# Stepwise mutation of a minibinder against a DUF302 domain-containing protein

Target, a DUF302 domain-containing protein from Thioalkalivibrio: MSRVKHLKTLLLVPLLLLAWSAQAVASEVQTRGGAFYLYLSPAVEFSEVLERLYTEIEAQSWEVLRVQDIDDGLREHYGIDIQNKVIYACRSKYLAEAIKENPNVTLLVPCRIAIYRVDYAGRAAGAGAEGGKIVIGVANPMHEADLLGIEERETIKIVADELRGMLEGVAEFYR

Starting minibinder, 65 residues: MTYQEYKKSGGSAEAIIEFYKENNKDGSLALHYEDPDKLSESEIIALYVTLRRHYPDADEYFRRH

Folding the sequences together gives this model.
């Protein structure tokens, strides 16, 4: 009779430990070092994250201009096995407004959104890296504008907020 | 239907490329491909998402692939 009570207690303890160990697939979006970063569990498929990112870019009414497969070039020419891509995106309305006020904004466009895999040490990694993360990162245009001495920042702030919003949309999808 | 679901159901990159060629003859999409027959998977995914966003009949087409 006491073993039956201990079995029920033992089952409750593992259940609580499983709940405690449940990890979020996506981090909070971090603002640091002049950029926005989102970290995703290595258990999610890179191509699924990539599709979600494209979806969030277009949900903000931005357009994907180009995808640069940095990883394919490195693999082809150097045999380097990593995952690393840059997505070029724009919203031409903001570009037109910001450039008219200060043409130095041309140095900041198009926005470049990176998606890549890292290992535990934060080094470049390929598919299946144990314990690594998928990273989405984008430079904060407000920080870049500050470095360039661009004072006309109303539109640039909207751009920064929308870039952060794309990463937040990806994070929300995985919660 | 997401790209992942489309691919899993037997959908092809060729169908996505053919829809692009048929529907973007005026070159109005921001995405431009010099050689659309040589797209990477990442480019195919971007194209798929873009086509579904811009063309109302894309989803029906991809159901038939």
């Amino acid at each position: 009779m006491s073993r039956v009570k201990h079995l029920k207690t033992l089952l409750l303890v593992p259940l609580l430990l499983l709940a405690w160990s449940a990890q979020a697939v996506a981090s909070e979006v971090q603002t640091r070092g002049g950029a926005f970063y989102l970290y995703l569990s290595p258990a999610v498929e890179f191509s699924e994250v990539l599709e979600r990112l494209y979806t969030e870019i277009e949900a903000q009414s931005w357009e994907v201009l180009r995808v640069q497969d940095i990883d394919d070039g490195l693999r082809e020419h150097y045999g380097i096995d990593i995952q690393n891509k840059v997505i070029y995106a724009c919203r031409s309305k903001y570009l037109a407004e910001a450039i008219k006020e200060n043409p130095n904004v041309t140095l900041l466009v198009p926005c470049r959104i990176a998606i890549y895999r890292v290992d535990y040490a934060g080094r470049a990694a390929g598919a299946g890296a144990e314990g690594g993360k998928i990273v989405i990162g984008v430079a904060n245009p407000m920080h870049e504008a500050d470095l360039l001495g661009i004072e006309e920042r109303e539109t640039i702030k909207i751009v920064a907020d929308e870039l952060r919003g794309m990463l937040e949309g990806v994070a929300e999808f995985y919660r | 239907m997401t790209y992942q679901e489309y691919k899993k159901s037997g959908g092809s990159a060729e169908a996505i490329i053919e829809f692009y060629k048929e529907n973007n003859k005026d070159g109005s999409l921001a995405l431009h491909y010099e050689d659309p027959d040589k797209l990477s998977e990442s480019e195919i995914i971007a194209l798929y998402v873009t086509l579904r966003r811009h063309y109302p009949d894309a989803d029906e087409y991809f159901r038939r692939h």

The target site combines a helical face, bearing Ser47, Glu48, Glu51, Tyr54 and Glu58, with strands that supply Glu63, Val64, Val67, Asp69 and Lys85. It is largely acidic, but the tyrosine and valines offer nonpolar surface. In the starting design, the binder's third helix lies across target Tyr54, its first helix meets the region around target Glu51, and a loop reaches target Glu63 and Val64.

All structures and binding effects here are computed, and none comes from experiment. Each step mutates the best design so far and is compared with it.

## 1. Y3N and V49E

With Y3N and V49E, predicted affinity falls sharply, and the starting design is retained. Binder Tyr3 originally rests against target Glu51 and hydrogen-bonds to it through the backbone, while binder Val49 lies on target Tyr54. The variant cannot be placed reliably. A carboxylate plausibly suits neither that ring nor the nearby glutamates, although the two mutations are not separated here.

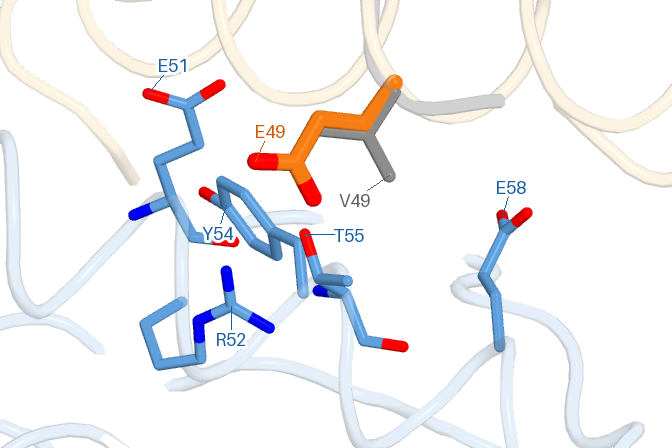
V49E, laid onto the earlier design's pose near target Glu51, Tyr54 and Glu58, with the old side chain gray, the new one orange and target residues blue. Dashes in these pictures mark polar contacts in a single prediction; some don't hold up in repeat predictions, and the text doesn't count them.

## 2. A30K, L31V and A46S

Together, A30K, L31V and A46S leave predicted affinity about the same and are not carried forward. Binder Lys30 keeps alanine's contact with target Glu63 and adds a salt bridge. The shorter Val31 only grazes target Val64 and Leu65, where leucine packs against Val64, and Ser46 stays against target Tyr54. The effects may each be small, or they may cancel.

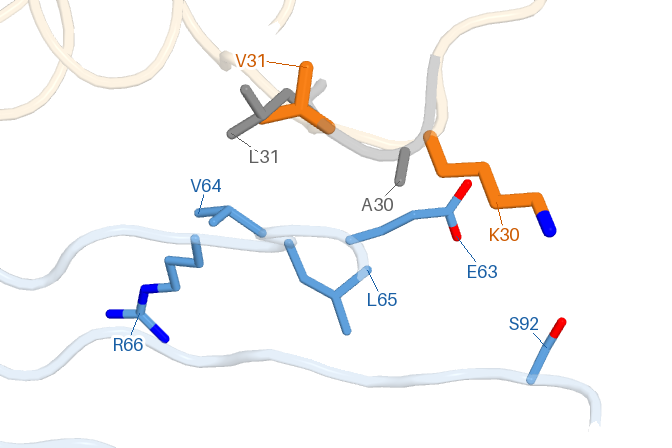
A30K and L31V beside target Glu63, Val64 and Leu65.

## 3. V49P and T50H

The V49P and T50H variant is far less likely to bind, by the model, and is discarded. Beforehand, binder Val49 contacts target Tyr54 and binder Thr50 hydrogen-bonds to target Glu58; afterwards, no dependable complex emerges. Proline lacks the amide hydrogen a helix uses and may distort the third helix, though the bulkier histidine could also contribute.

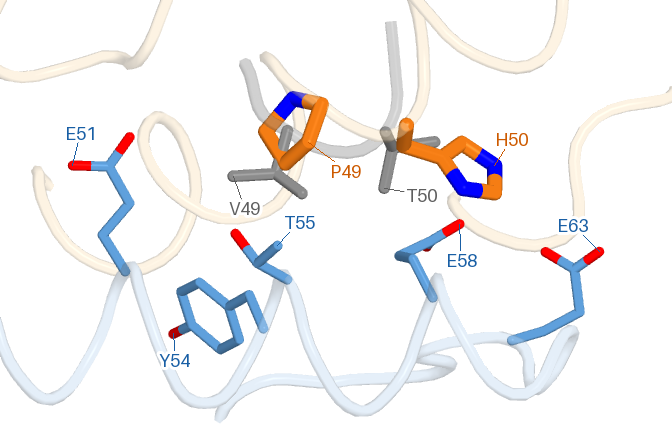
V49P and T50H near target Tyr54, Thr55 and Glu58.

## 4. R53Q

R53Q is predicted to be harmless but brings no gain, so arginine stays. Binder Arg53 lies against target Glu58 and hydrogen-bonds to its backbone. Glutamine keeps only the packing, which suggests that neither this bond nor the positive charge is essential.

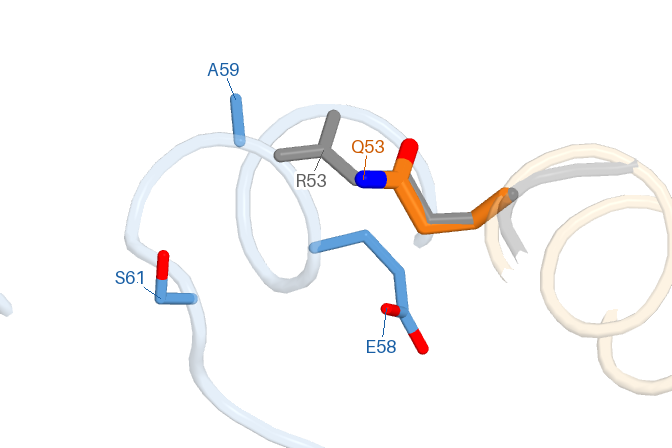
R53Q beside target Glu58, Ala59 and Ser61.

## 5. Q4S, S42G and I45L

Combining Q4S, S42G and I45L is predicted to be very harmful, and the set is dropped. In the starting binder, Gln4 hydrogen-bonds to target Ser47 and Glu51, Ser42 bonds to target Tyr54, Asp69 and Lys85, and Ile45 fits against target Ser47, Glu51 and Tyr54. The new contacts are uncertain. Glycine removes a bonding hydroxyl and tends to loosen helices, but its share of the loss is unknown.

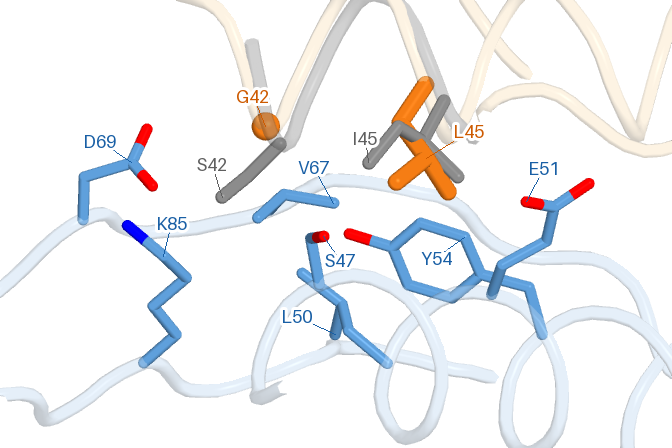
S42G and I45L among target Glu51, Tyr54, Asp69 and Lys85.

## 6. T2S, A30M and Y48K

The design with T2S, A30M and Y48K is far inferior by the score and is set aside. Binder Thr2 and Tyr48 only brush target Glu51, while binder Ala30 sits against target Glu63. The variant has no well-defined placement, and these modest contacts do not explain so large a loss.

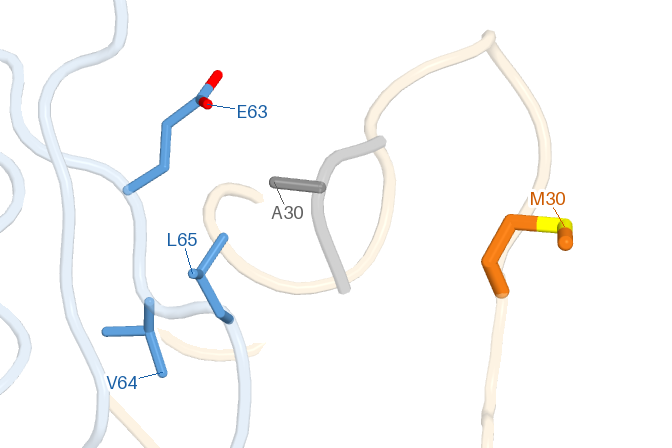
A30M, superposed on the earlier pose near target Glu63, Val64 and Leu65.

## 7. V49A

With V49A alone, the binder is predicted to bind much more weakly, so valine remains. Alanine trims two methyl groups from a side chain that rests on target Tyr54, and the model no longer settles on a binding mode. Nonpolar contact with the ring appears important here.

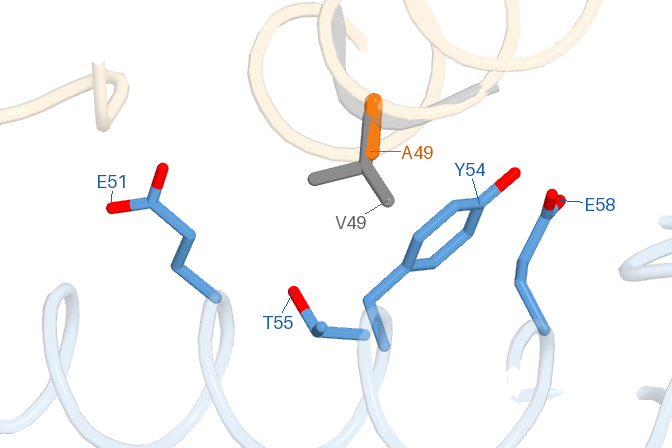
V49A near target Glu51, Tyr54, Thr55 and Glu58.

## 8. A46T and R53A

Under A46T and R53A, predicted affinity falls steeply, and neither is kept. Binder Ala46 originally meets target Tyr54 and binder Arg53 meets target Glu58; their replacements cannot be located with confidence. The β-branched threonine may fit poorly, or alanine may give up packing that both arginine and glutamine provide at position 53.

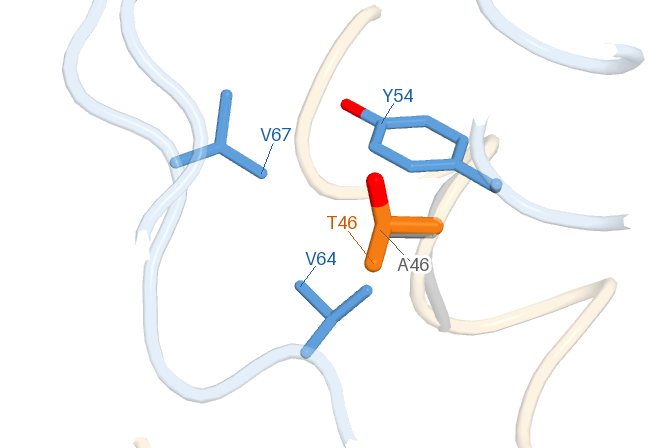
A46T, overlaid on the earlier pose beside target Tyr54, Val64 and Val67.

## 9. Y3A

Y3A is predicted to be harmful, and tyrosine is retained. Alanine could in principle keep the backbone hydrogen bond to target Glu51, yet the variant's position on the target is uncertain. The ring therefore seems to matter, through packing on that glutamate or by supporting the binder's first helix.

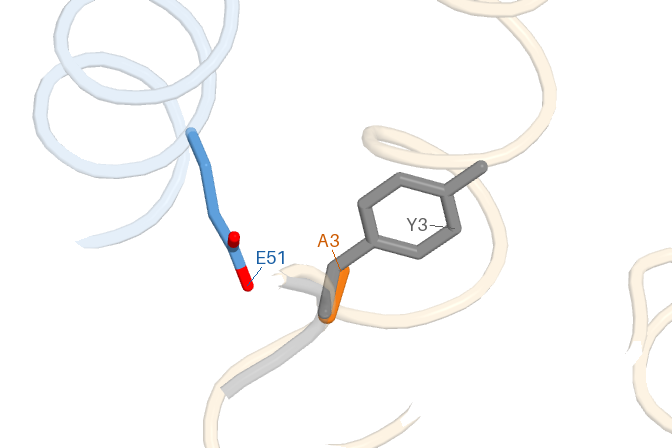
Y3A beside target Glu51.

## 10. I45L

On its own, I45L makes the design less likely to bind, by the model, and is rejected. Binder Ile45 nestles against target Ser47, Glu51 and Tyr54, whereas leucine yields no trustworthy arrangement. Since the two are equal in size and similarly nonpolar, side-chain shape is the likely distinction.

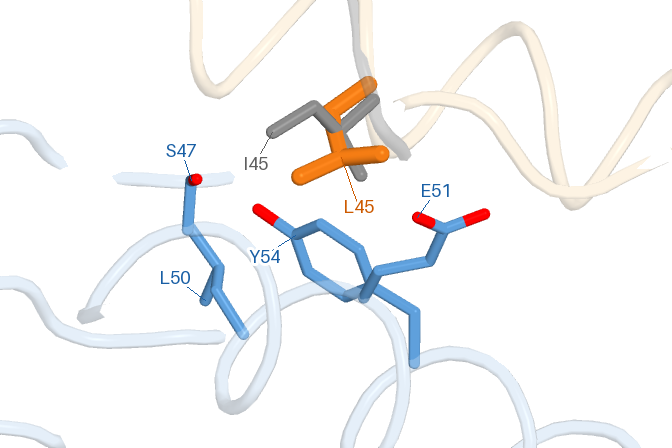
I45L among target Ser47, Leu50, Glu51 and Tyr54.

## 11. A46L and T50I

With A46L and T50I, the binder is predicted to bind more tightly and becomes the best design so far. Leu46 keeps alanine's contact with target Tyr54 and also reaches target Val64. Ile50 replaces threonine's hydrogen bond to target Glu58 with packing.

Elsewhere, binder Ser42 gains contact with target Val67, binder Leu31 eases off target Val64, and binder Gln4 loses its backbone-mediated bonds with target Ser47 and Glu51. Broader nonpolar contact plausibly outweighs these losses, though neither mutation can be credited alone.

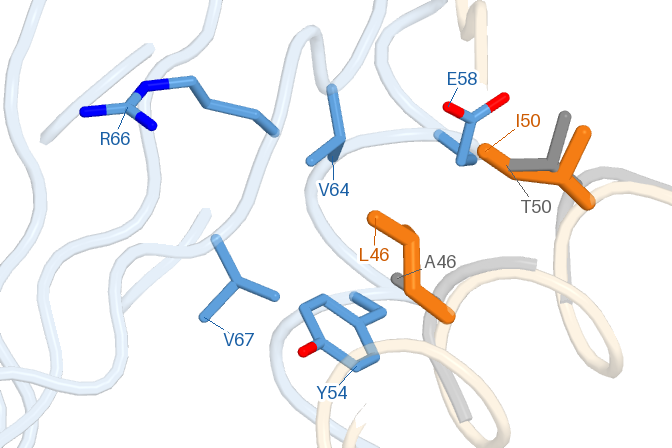
A46L and T50I near target Tyr54, Glu58, Val64 and Val67.

## 12. A13P

After A13P, predicted affinity is essentially unchanged, and alanine is kept. Position 13 lies in the binder's second helix, where neither residue makes lasting contact with the target, consistent with the neutral result.

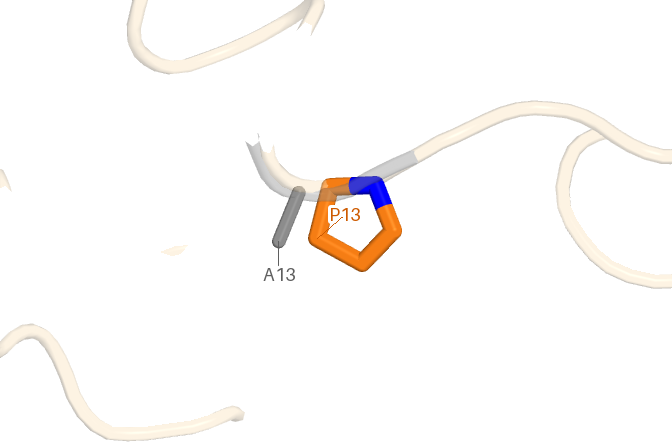
A13P, with no target residue near enough to be drawn.

## 13. Y3N

Y3N, now made alone, is inferior by the score and is not adopted. Binder Tyr3 has a backbone hydrogen bond to target Glu51, while asparagine makes no persistent contact. Binder Ile45 and Tyr48 gain packing against target Ser47 and Glu51, respectively, but binder Ala30 loses its contact with target Glu63. Together with Y3A, this suggests that the ring helps position the backbone.

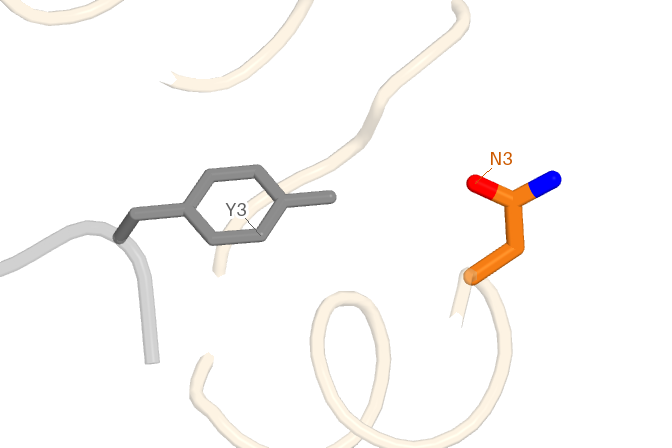
Y3N, with the old binder laid onto the new pose and no target residue within drawing range.

## 14. T2S, Q4S and K7L

With T2S, Q4S and K7L, predicted affinity rises, and all three are carried forward. Binder Gln4 by now only skims the target helix, whereas Ser4 hydrogen-bonds to target Glu48. Position 2 still just brushes target Glu51, and position 7 has no stable target contact before or after. The new bond is a plausible cause, but an effect of Ser2 or Leu7 on the binder's first helix is also possible.

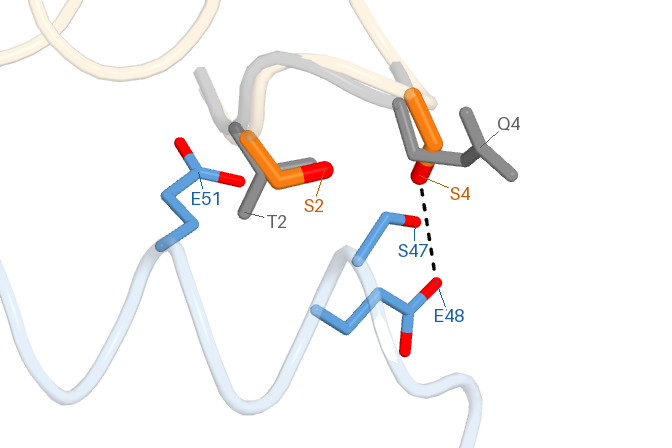
Q4S and T2S beside target Ser47, Glu48 and Glu51.

## 15. E43V and I45Y

The pair E43V and I45Y is predicted to be strongly harmful and is discarded. Valine removes a negative charge close to target Asp69, which in principle eases repulsion. Tyrosine, however, may be too large for the space binder Ile45 fills against target Ser47, Glu51 and Tyr54. No reliable complex is available to test this reading.

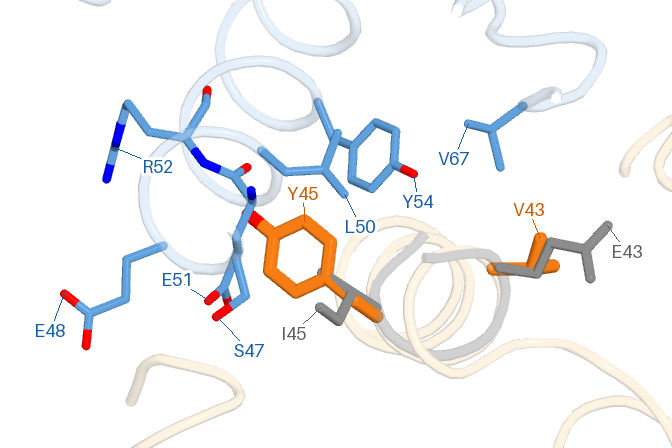
I45Y and E43V, placed on the earlier pose near target Ser47, Glu51, Tyr54 and Val67.

## 16. L31I, E43D and I45P

A binder carrying L31I, E43D and I45P is predicted to bind far more weakly, so the best design so far stands. Pro45 keeps contact with target Tyr54 but loses target Ser47 and Glu51, and binder Ser42 no longer packs against target Val67. Asp43 leaves the vicinity of target Asp69 and grazes Val67, while Ile31, like leucine, only skims the target strand. Lost packing and helix strain from proline are likely contributors, though neither is isolated.

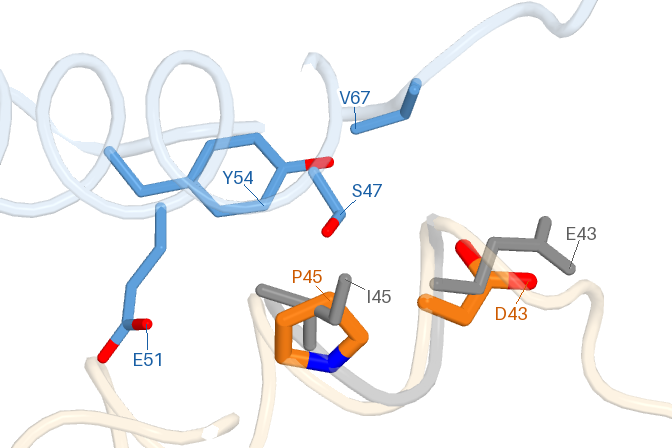
I45P and E43D near target Ser47, Glu51, Tyr54 and Val67.

## 17. L31V

L31V by itself is superior by the score and is kept. In the binder's loop, leucine lightly touches target Val64, Leu65 and Arg66, and valine touches the first two just as lightly. These contacts do not explain the gain. The same mutation belongs to the neutral set in step 2, so its companions or the surrounding design may matter.

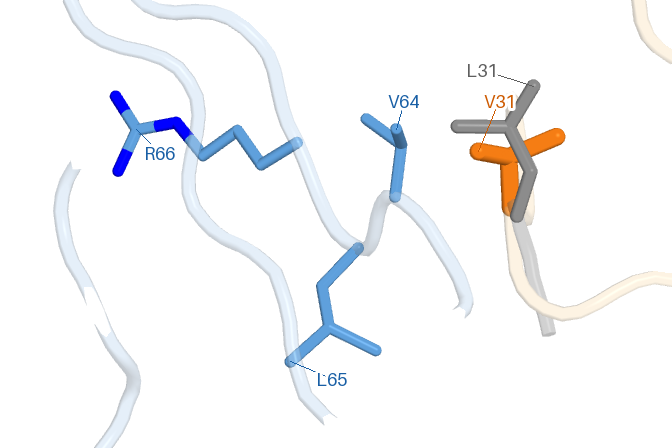
L31V beside target Val64, Leu65 and Arg66.

## The final design and what the target favors

The best design overall carries T2S, Q4S, K7L, L31V, A46L and T50I. It is predicted to bind far more tightly than the starting design, with a confidently modelled interface.

Final sequence: MSYSEYLKSGGSAEAIIEFYKENNKDGSLAVHYEDPDKLSESEIILLYVILRRHYPDADEYFRRH

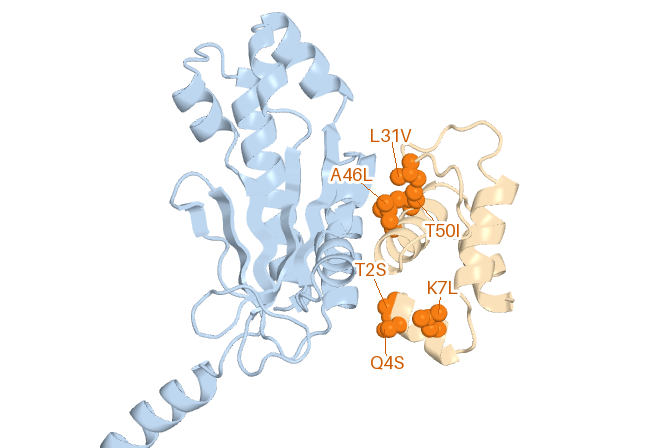
The whole final complex, with the target pale blue, the binder pale orange and side chains that differ from the start as orange spheres.

The predictions favor a binder helix that covers target Tyr54 with aliphatic side chains: isoleucine at 45, valine at 49, and the pair Leu46 and Ile50, which extend the packing to target Val64 and Glu58. Polar residues flank this patch. Binder Ser40 and Ser42 hydrogen-bond to target Asp69, with Ser42 also engaging target Tyr54 and Lys85. At the other end, binder Arg53 and His54 bond to target Glu58, although glutamine serves about as well at 53.

Outside that helix, the predictions favor tyrosine at binder position 3, valine at 31 and, as part of a group of mutations, a serine at 4 that reaches target Glu48. They disfavor replacing binder Tyr3 with a small residue, shrinking Val49 or reshaping Ile45. Combinations that put proline or glycine in the contact helix, or glutamate at 49, also fare poorly. Although the site is acidic, well-fitted nonpolar packing appears to count for more than added positive charge.